The binder covers a patch of a DUF2845 domain-containing protein from Pseudomonas where a short helix runs through a loop into a strand. The patch offers hydrophobic side chains to lean against, along with glutamines and exposed backbone for hydrogen bonding.

The target sequence is: MTTSFTLRVLLGVGLLSLTCAAQASSLRCGSQLISVGDRAFEVQQKCGVPVSQDVIGSKETFNSTYRRSEEVRVEEWIYGPDHGMYQYLRFEGGRLVRIDSQRQR

The starting binder, a nanobody, is: QVQLQESGGGLVQAGGSLRLSCAASGSISIIIGTGWYRQAPGKQRELLASITNNGYTMYADSVKDRFTISRDNAKNTVYLQINSLKPEDTAVYYCNSNVRLYSGSVKQYWGQGTQVTVSS

This is the structural model for those sequences.
Amino acid sequence: MTTSFTLRVLLGVGLLSLTCAAQASSLRCGSQLISVGDRAFEVQQKCGVPVSQDVIGSKETFNSTYRRSEEVRVEEWIYGPDHGMYQYLRFEGGRLVRIDSQRQR
Amino acid sequence: QVQLQESGGGLVQAGGSLRLSCAASGSISIIIGTGWYRQAPGKQRELLASITNNGYTMYADSVKDRFTISRDNAKNTVYLQINSLKPEDTAVYYCNSNVRLYSGSVKQYWGQGTQVTVSS
Repeated sequence: MTTSFTLRVLLGVGLLSLTCAAQASSLRCGSQLISVGDRAFEVQQKCGVPVSQDVIGSKETFNSTYRRSEEVRVEEWIYGPDHGMYQYLRFEGGRLVRIDSQRQR
Repeated sequence: QVQLQESGGGLVQAGGSLRLSCAASGSISIIIGTGWYRQAPGKQRELLASITNNGYTMYADSVKDRFTISRDNAKNTVYLQINSLKPEDTAVYYCNSNVRLYSGSVKQYWGQGTQVTVSS
């Protein structure tokens, strides 16, 4: 059944083209720049108050000073919409670790 | 037009308290969030505290024992209670708010600032 491979129509390909998420190491807020590694207060100082700010969980990480695992808070901040784009910022232990840009769909 | 107006500053002796207000007026649907900042002469503006409309708060370590942020959504007003004031708290205090307009747009605004002067 050669037609069976209409399956690979490859449905995945079409769907993937609809995702517009992007990950960045920095974000411009007006004339100022924030970067992965920045402290949460520095981000808010430069970018202002986010439209959403939630504690979304915790993460176990290794503390090299005490050579022990410890639990740190994970926060998600959302900025936008700005020209239809949202910026999702992930903080772990008070540090910016990820910036994802998404168009609202 | 949207306008943010700070009030409640003034001259106060060390150890005293002030309550700062940030009142929003104009064609506003809702205040989404507000931050209080200050800037002393020759220094960079620093974030002190922030609050979102869902009640999340954040404080700078240097002030978290002395300052309290709160809001009154019915009055479109955010407050900063500043206690146990020290001369190094002398600065112009600003509010910065993200607001949703009746159009549905979200815009960020700054107030004009209110002077706080703490005498020894």

Numbering runs sequentially along each chain. All structures and binding effects here come from computation; none is measured at the bench.

At the start, the binder's framework residues Y37, R45, L47 and A60 meet the target's helix at F41, Q44 and Q45. CDR2 reaches that helix and the target's Q53 and W77, while CDR1 and CDR3 lie by its V49 and V51. Each candidate carries one binder mutation and is compared with the incumbent, the best design so far.

We begin with V99I in CDR3, where the valine makes no lasting contact with the target. V99I probably makes no difference to predicted binding. Isoleucine finds no partner either, so its extra carbon seems to have nothing to bury against. The starting design remains the incumbent.

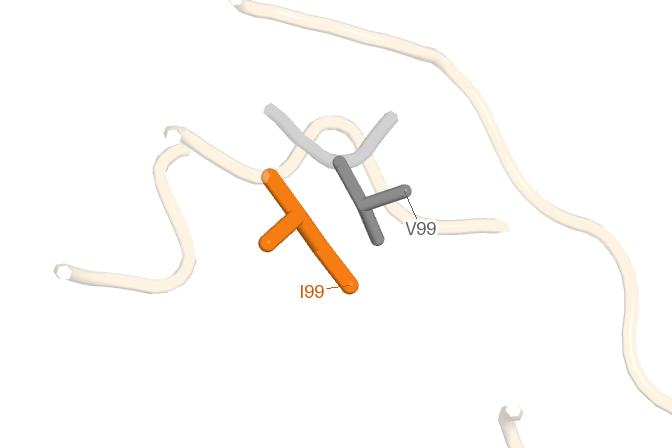
V99I, with the old side chain gray and the new one orange; target residues, blue in these close-ups, are too distant to appear. Only one of the repeated predictions is pictured each time, with dashes for its possible hydrogen bonds; the discussion ignores those that don't recur across predictions.

G35R replaces a CDR1 glycine that only grazes the target's V49. Basically, G35R pushes predicted binding downward. The candidate cannot be placed reliably on the target, which suggests that a long, charged side chain is hard to accommodate here.

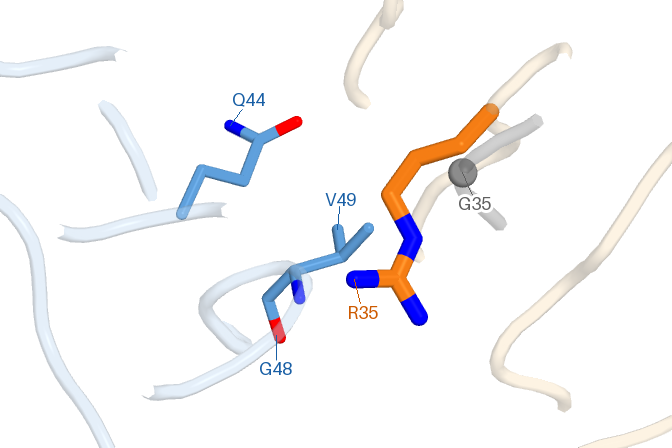
G35R with the target's Q44, G48 and V49.

N98F changes a CDR3 asparagine that hydrogen-bonds to the backbone of the target's V49. The N98F variant is one to drop, as it is predicted to bind worse. No dependable arrangement of the complex emerges. Phenylalanine cannot make that bond, but the likelier trouble is fitting its rigid ring against the loop.

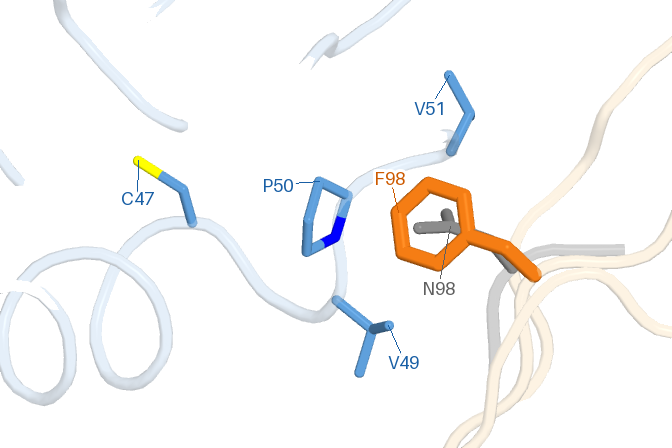
N98F with the target's C47, V49, P50 and V51.

G33R alters another CDR1 glycine in light contact with the target's V49. G33R probably impairs binding, according to the prediction. Its position on the target is uncertain. Glycine may be needed for its small size or for the backbone shapes it permits.

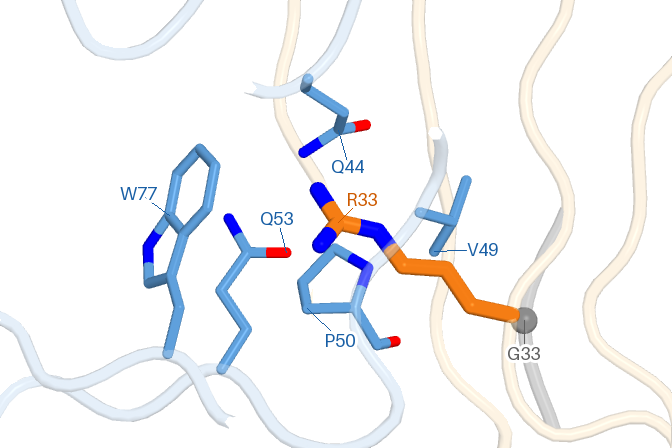
G33R laid onto the incumbent's pose, with the target's Q44, V49, P50, Q53 and W77.

I32Y exchanges a CDR1 isoleucine that rests against the target's V51. Basically, I32Y pushes predicted binding sharply upward. Tyrosine keeps the V51 contact, and the binder's V106 now meets the target's P81. The broad ring plausibly covers the valine better and may help seat CDR3. The I32Y design becomes the incumbent.

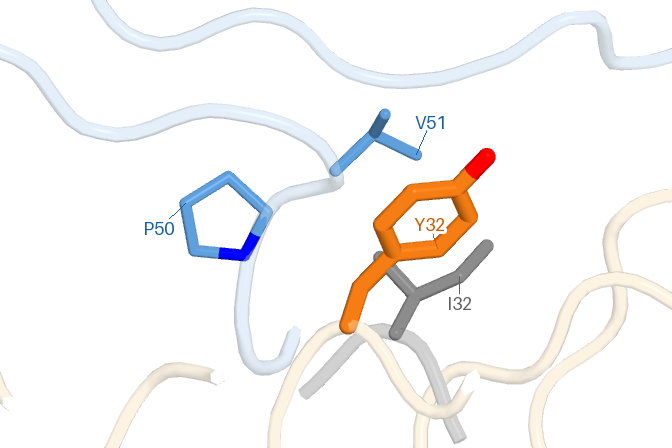
I32Y with the target's P50 and V51.

M58D changes a CDR2 methionine nestled among the target's A40, F41 and W77. The M58D variant is a clear drop, with far worse predicted binding. The model no longer settles on a convincing complex. Aspartate is short and charged, so it would probably leave this hydrophobic site unfilled and pay heavily for shedding water.

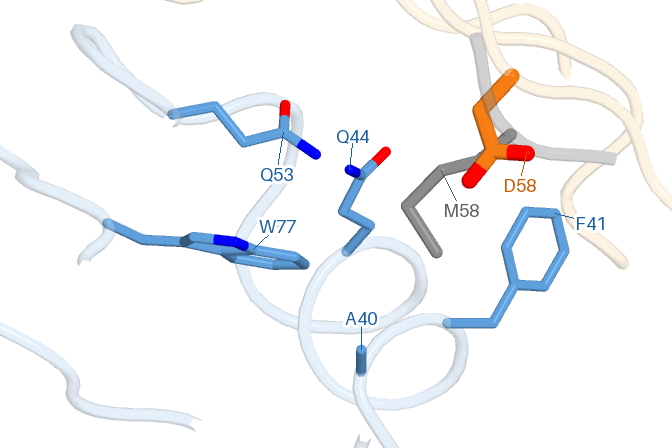
M58D with the target's A40, F41, Q44, Q53 and W77.

Q108W replaces a CDR3 glutamine that, in the incumbent, hydrogen-bonds to the backbone of the target's C47. Q108W probably weakens binding in the model. Tryptophan lies against the target's G48 and V49 instead, and the binder's R45 gains a backbone hydrogen bond to the target's Q45. These additions apparently do not repay the loss of a well-placed polar contact.

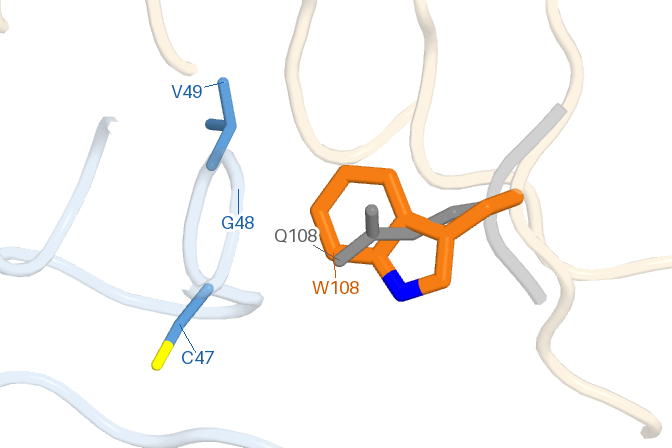
Q108W with the target's C47, G48 and V49.

I51Q changes a CDR2 isoleucine that just brushes the target's V49. Basically, I51Q moves predicted binding downward. Glutamine has no stable target contact, although the binder's M58 picks up the target's Q44 and its N98 picks up V51. The contacts do not explain the decline. This position usually faces a nanobody's core, so a polar residue may unsettle CDR2.

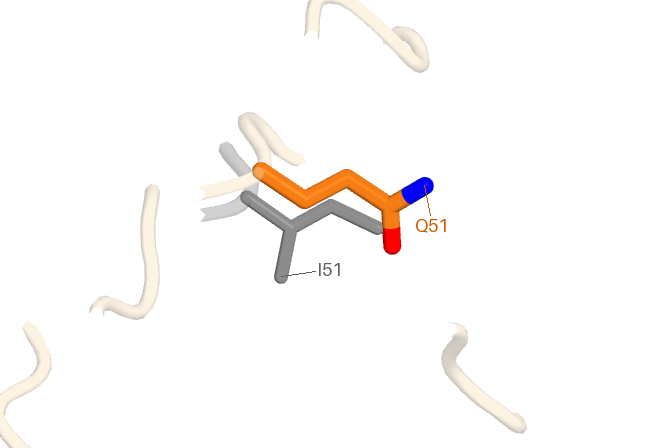
I51Q, with no target residue near enough to draw.

N98L returns to the asparagine bonded to the backbone of the target's V49. The N98L variant brings no predicted gain or loss, and the incumbent stays. Leucine trades the bond for hydrophobic contact with the target's P50 and V51. Elsewhere, the binder's R45 and N54 gain hydrogen bonds to the target's Q45 and D54, and its Y56 leans on E75, while its V106 leaves P81. The changes seem to cancel, with leucine fitting where phenylalanine apparently does not.

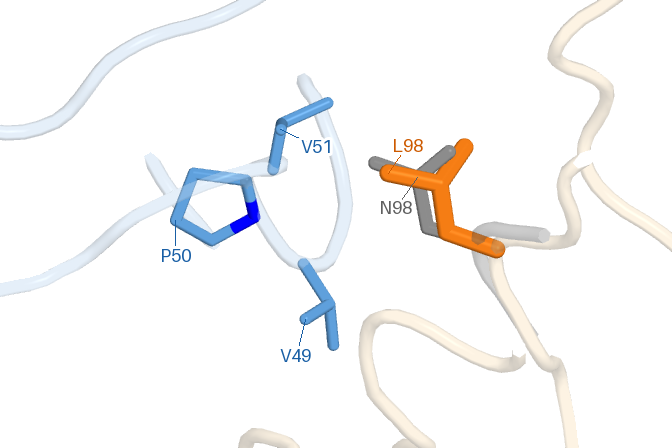
N98L with the target's V49, P50 and V51.

N54Q lengthens a CDR2 asparagine that only skims the target's Q53 and D54. N54Q probably improves binding, going by the prediction. Glutamine hydrogen-bonds to the backbone of Q53 and to D54, so the extra methylene appears to bring the same amide group within reach. The binder's T52 and M58 also gain contact with the target's V49 and Q44, respectively, while its Y56 loses a hydrogen bond to E75. The incumbent is now I32Y/N54Q.

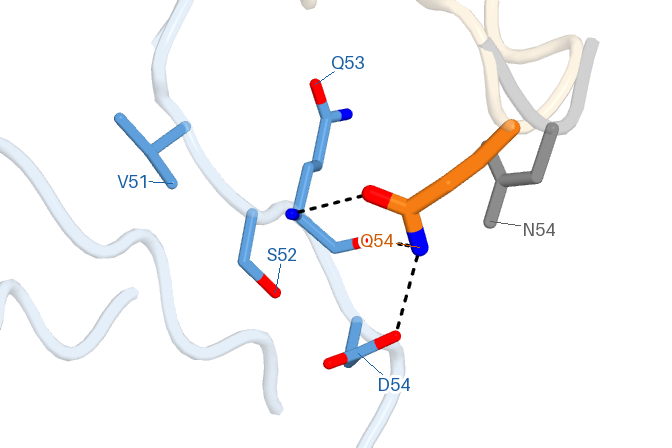
N54Q with the target's V51, S52, Q53 and D54.

T34V swaps the hydroxyl for a methyl group on a CDR1 threonine in marginal contact with the target's V49. Basically, T34V nudges nothing toward the target at this position and pushes predicted binding downward. Valine remains just as marginal. The binder's V106 gains the target's V51, but its L47 loses a backbone hydrogen bond to the target's Q45. A small shift in seating may be responsible.

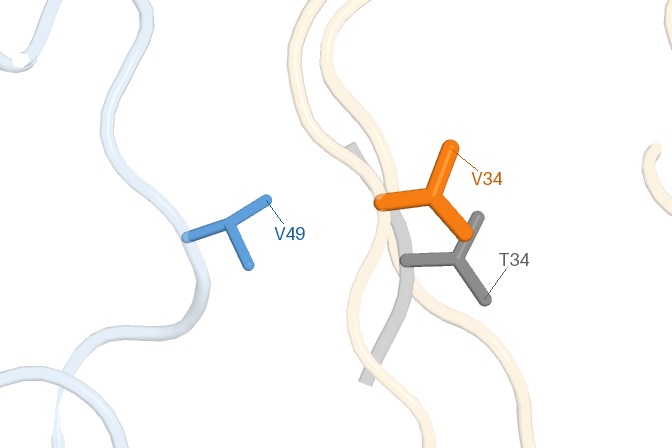
T34V with the target's V49.

G33W puts the largest side chain on a glycine that grazes the target's V49. The G33W variant is dropped, being predicted to bind far worse. No trustworthy placement is found. As with arginine, crowding or backbone strain is a reasonable inference.

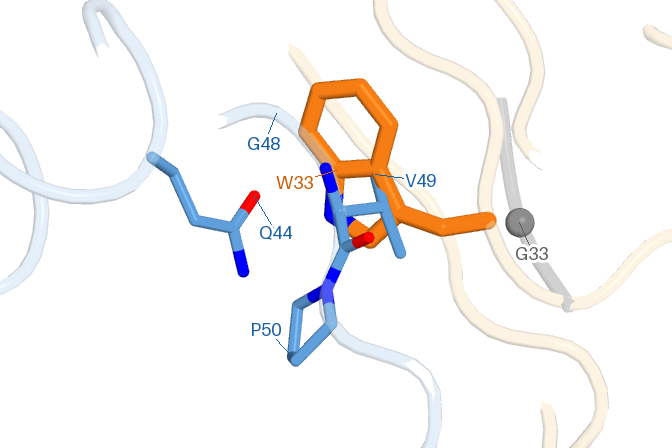
G33W laid onto the incumbent's pose, with the target's Q44, G48, V49 and P50.

V106M changes the CDR3 valine that sits against the target's P81. V106M probably impairs binding in the modelled complex. Methionine contacts the target's V51 and G80 instead, and the binder's Q54 loses its bond to the backbone of the target's Q53. The larger side chain may shift the binder enough to disturb CDR2.

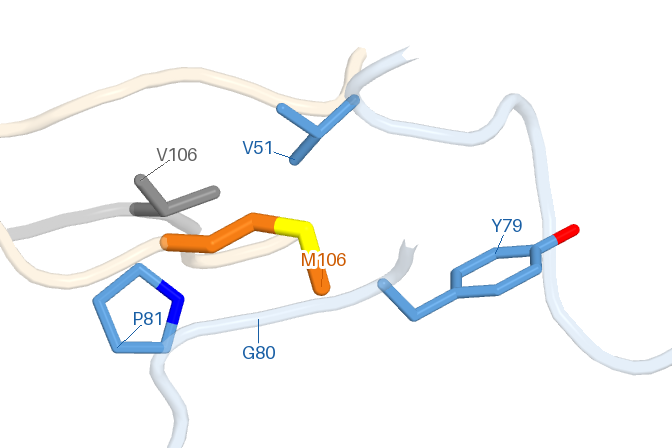
V106M with the target's V51, Y79, G80 and P81.

T34M revisits the threonine at the edge of the target's V49. Basically, T34M leaves predicted binding where it is, and the incumbent holds. Methionine also hardly reaches V49. The binder's N98 gains a hydrogen bond to the backbone of the target's C47, while its V106 touches V51 and forms a backbone-to-backbone bond with P81, all without net benefit. The threonine hydroxyl thus seems dispensable, and the direct contacts do not explain why valine fares worse.

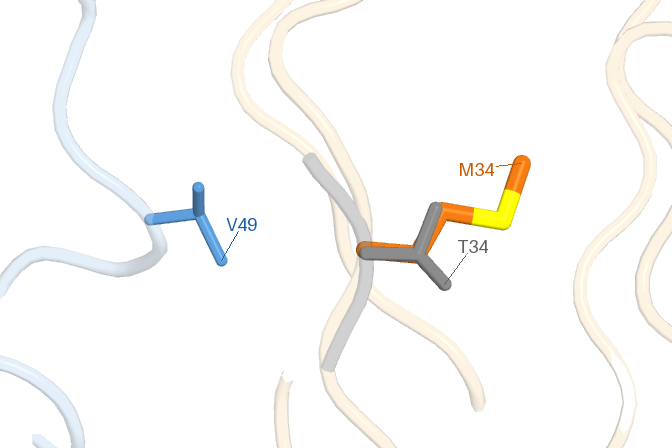
T34M with the target's V49.

G33L places a medium-sized hydrophobic residue at the glycine beside the target's V49. The G33L variant is another drop, with much poorer predicted binding. Its position on the target is again unresolved. Charged, aromatic and aliphatic replacements all lose ground, which points to space or backbone shape as the constraint.

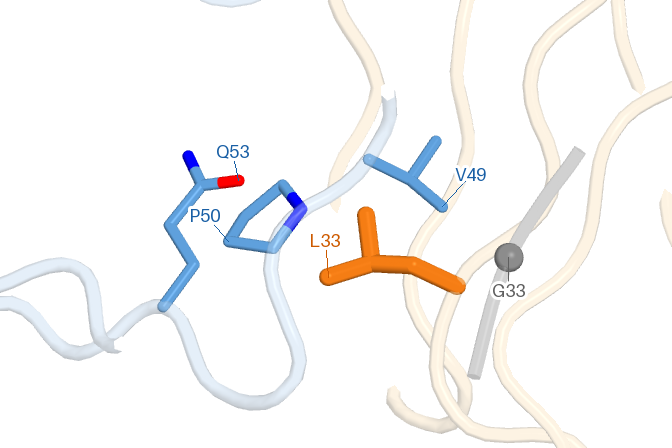
G33L with the target's V49, P50 and Q53.

V106I adds a carbon to the valine touching the target's P81. V106I probably impairs binding severely, by the model's estimate. Isoleucine keeps P81 and adds the target's V51, while the binder's T52 loses the target's V49. Extra bulk here again seems to disturb CDR2, although the contacts alone do not explain so large a fall.

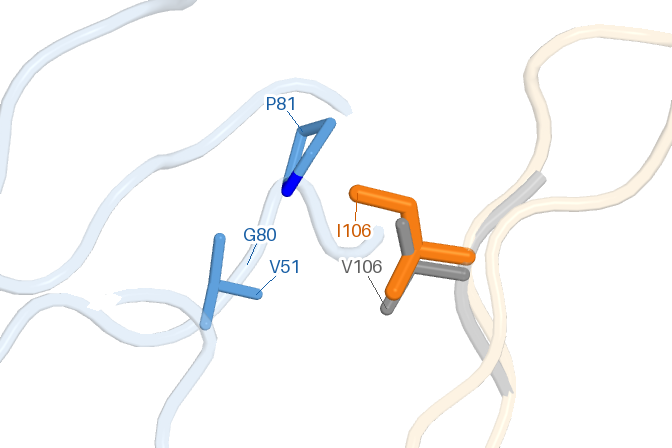
V106I with the target's V51, G80 and P81.

The best design overall is I32Y/N54Q, with a confidently modelled interface and far better predicted binding than the start.

Its sequence is: QVQLQESGGGLVQAGGSLRLSCAASGSISIIYGTGWYRQAPGKQRELLASITNQGYTMYADSVKDRFTISRDNAKNTVYLQINSLKPEDTAVYYCNSNVRLYSGSVKQYWGQGTQVTVSS

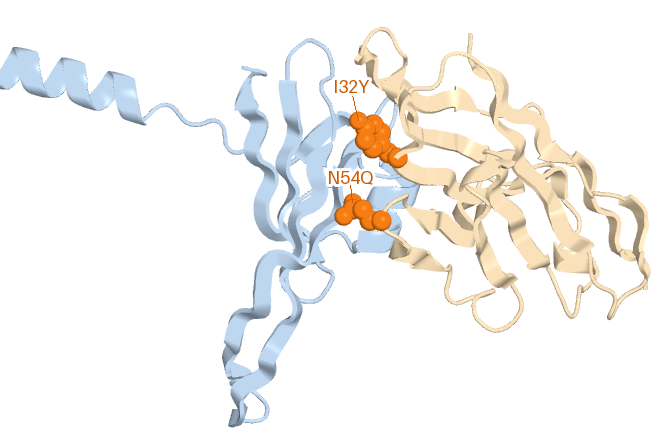
The final complex, with the target pale blue, the binder pale orange and the mutated side chains as orange spheres.

What does this target want from a binder? At its helix, the predictions favor hydrophobic cover, with the binder's M58 against the target's A40, F41, Q44 and W77, and no aspartate in that place. The binder's Y37, L47, S50 and A60 also hold the helix, though they are untested. Along the target's loop and strand, the predictions favor aromatic Y32 over V51, the longer amide of Q54 reaching Q53 and D54, and polar Q108 at the backbone of C47. Binder position 98 accepts asparagine or leucine, but phenylalanine is disfavored.

The predictions also favor keeping the binder's G33 and G35, its hydrophobic I51 and its compact V106 against the target's P81. Avoid valine at binder position 34, and avoid adding bulk merely to add contacts, since several candidates touch new target residues yet are predicted to bind no better, or worse.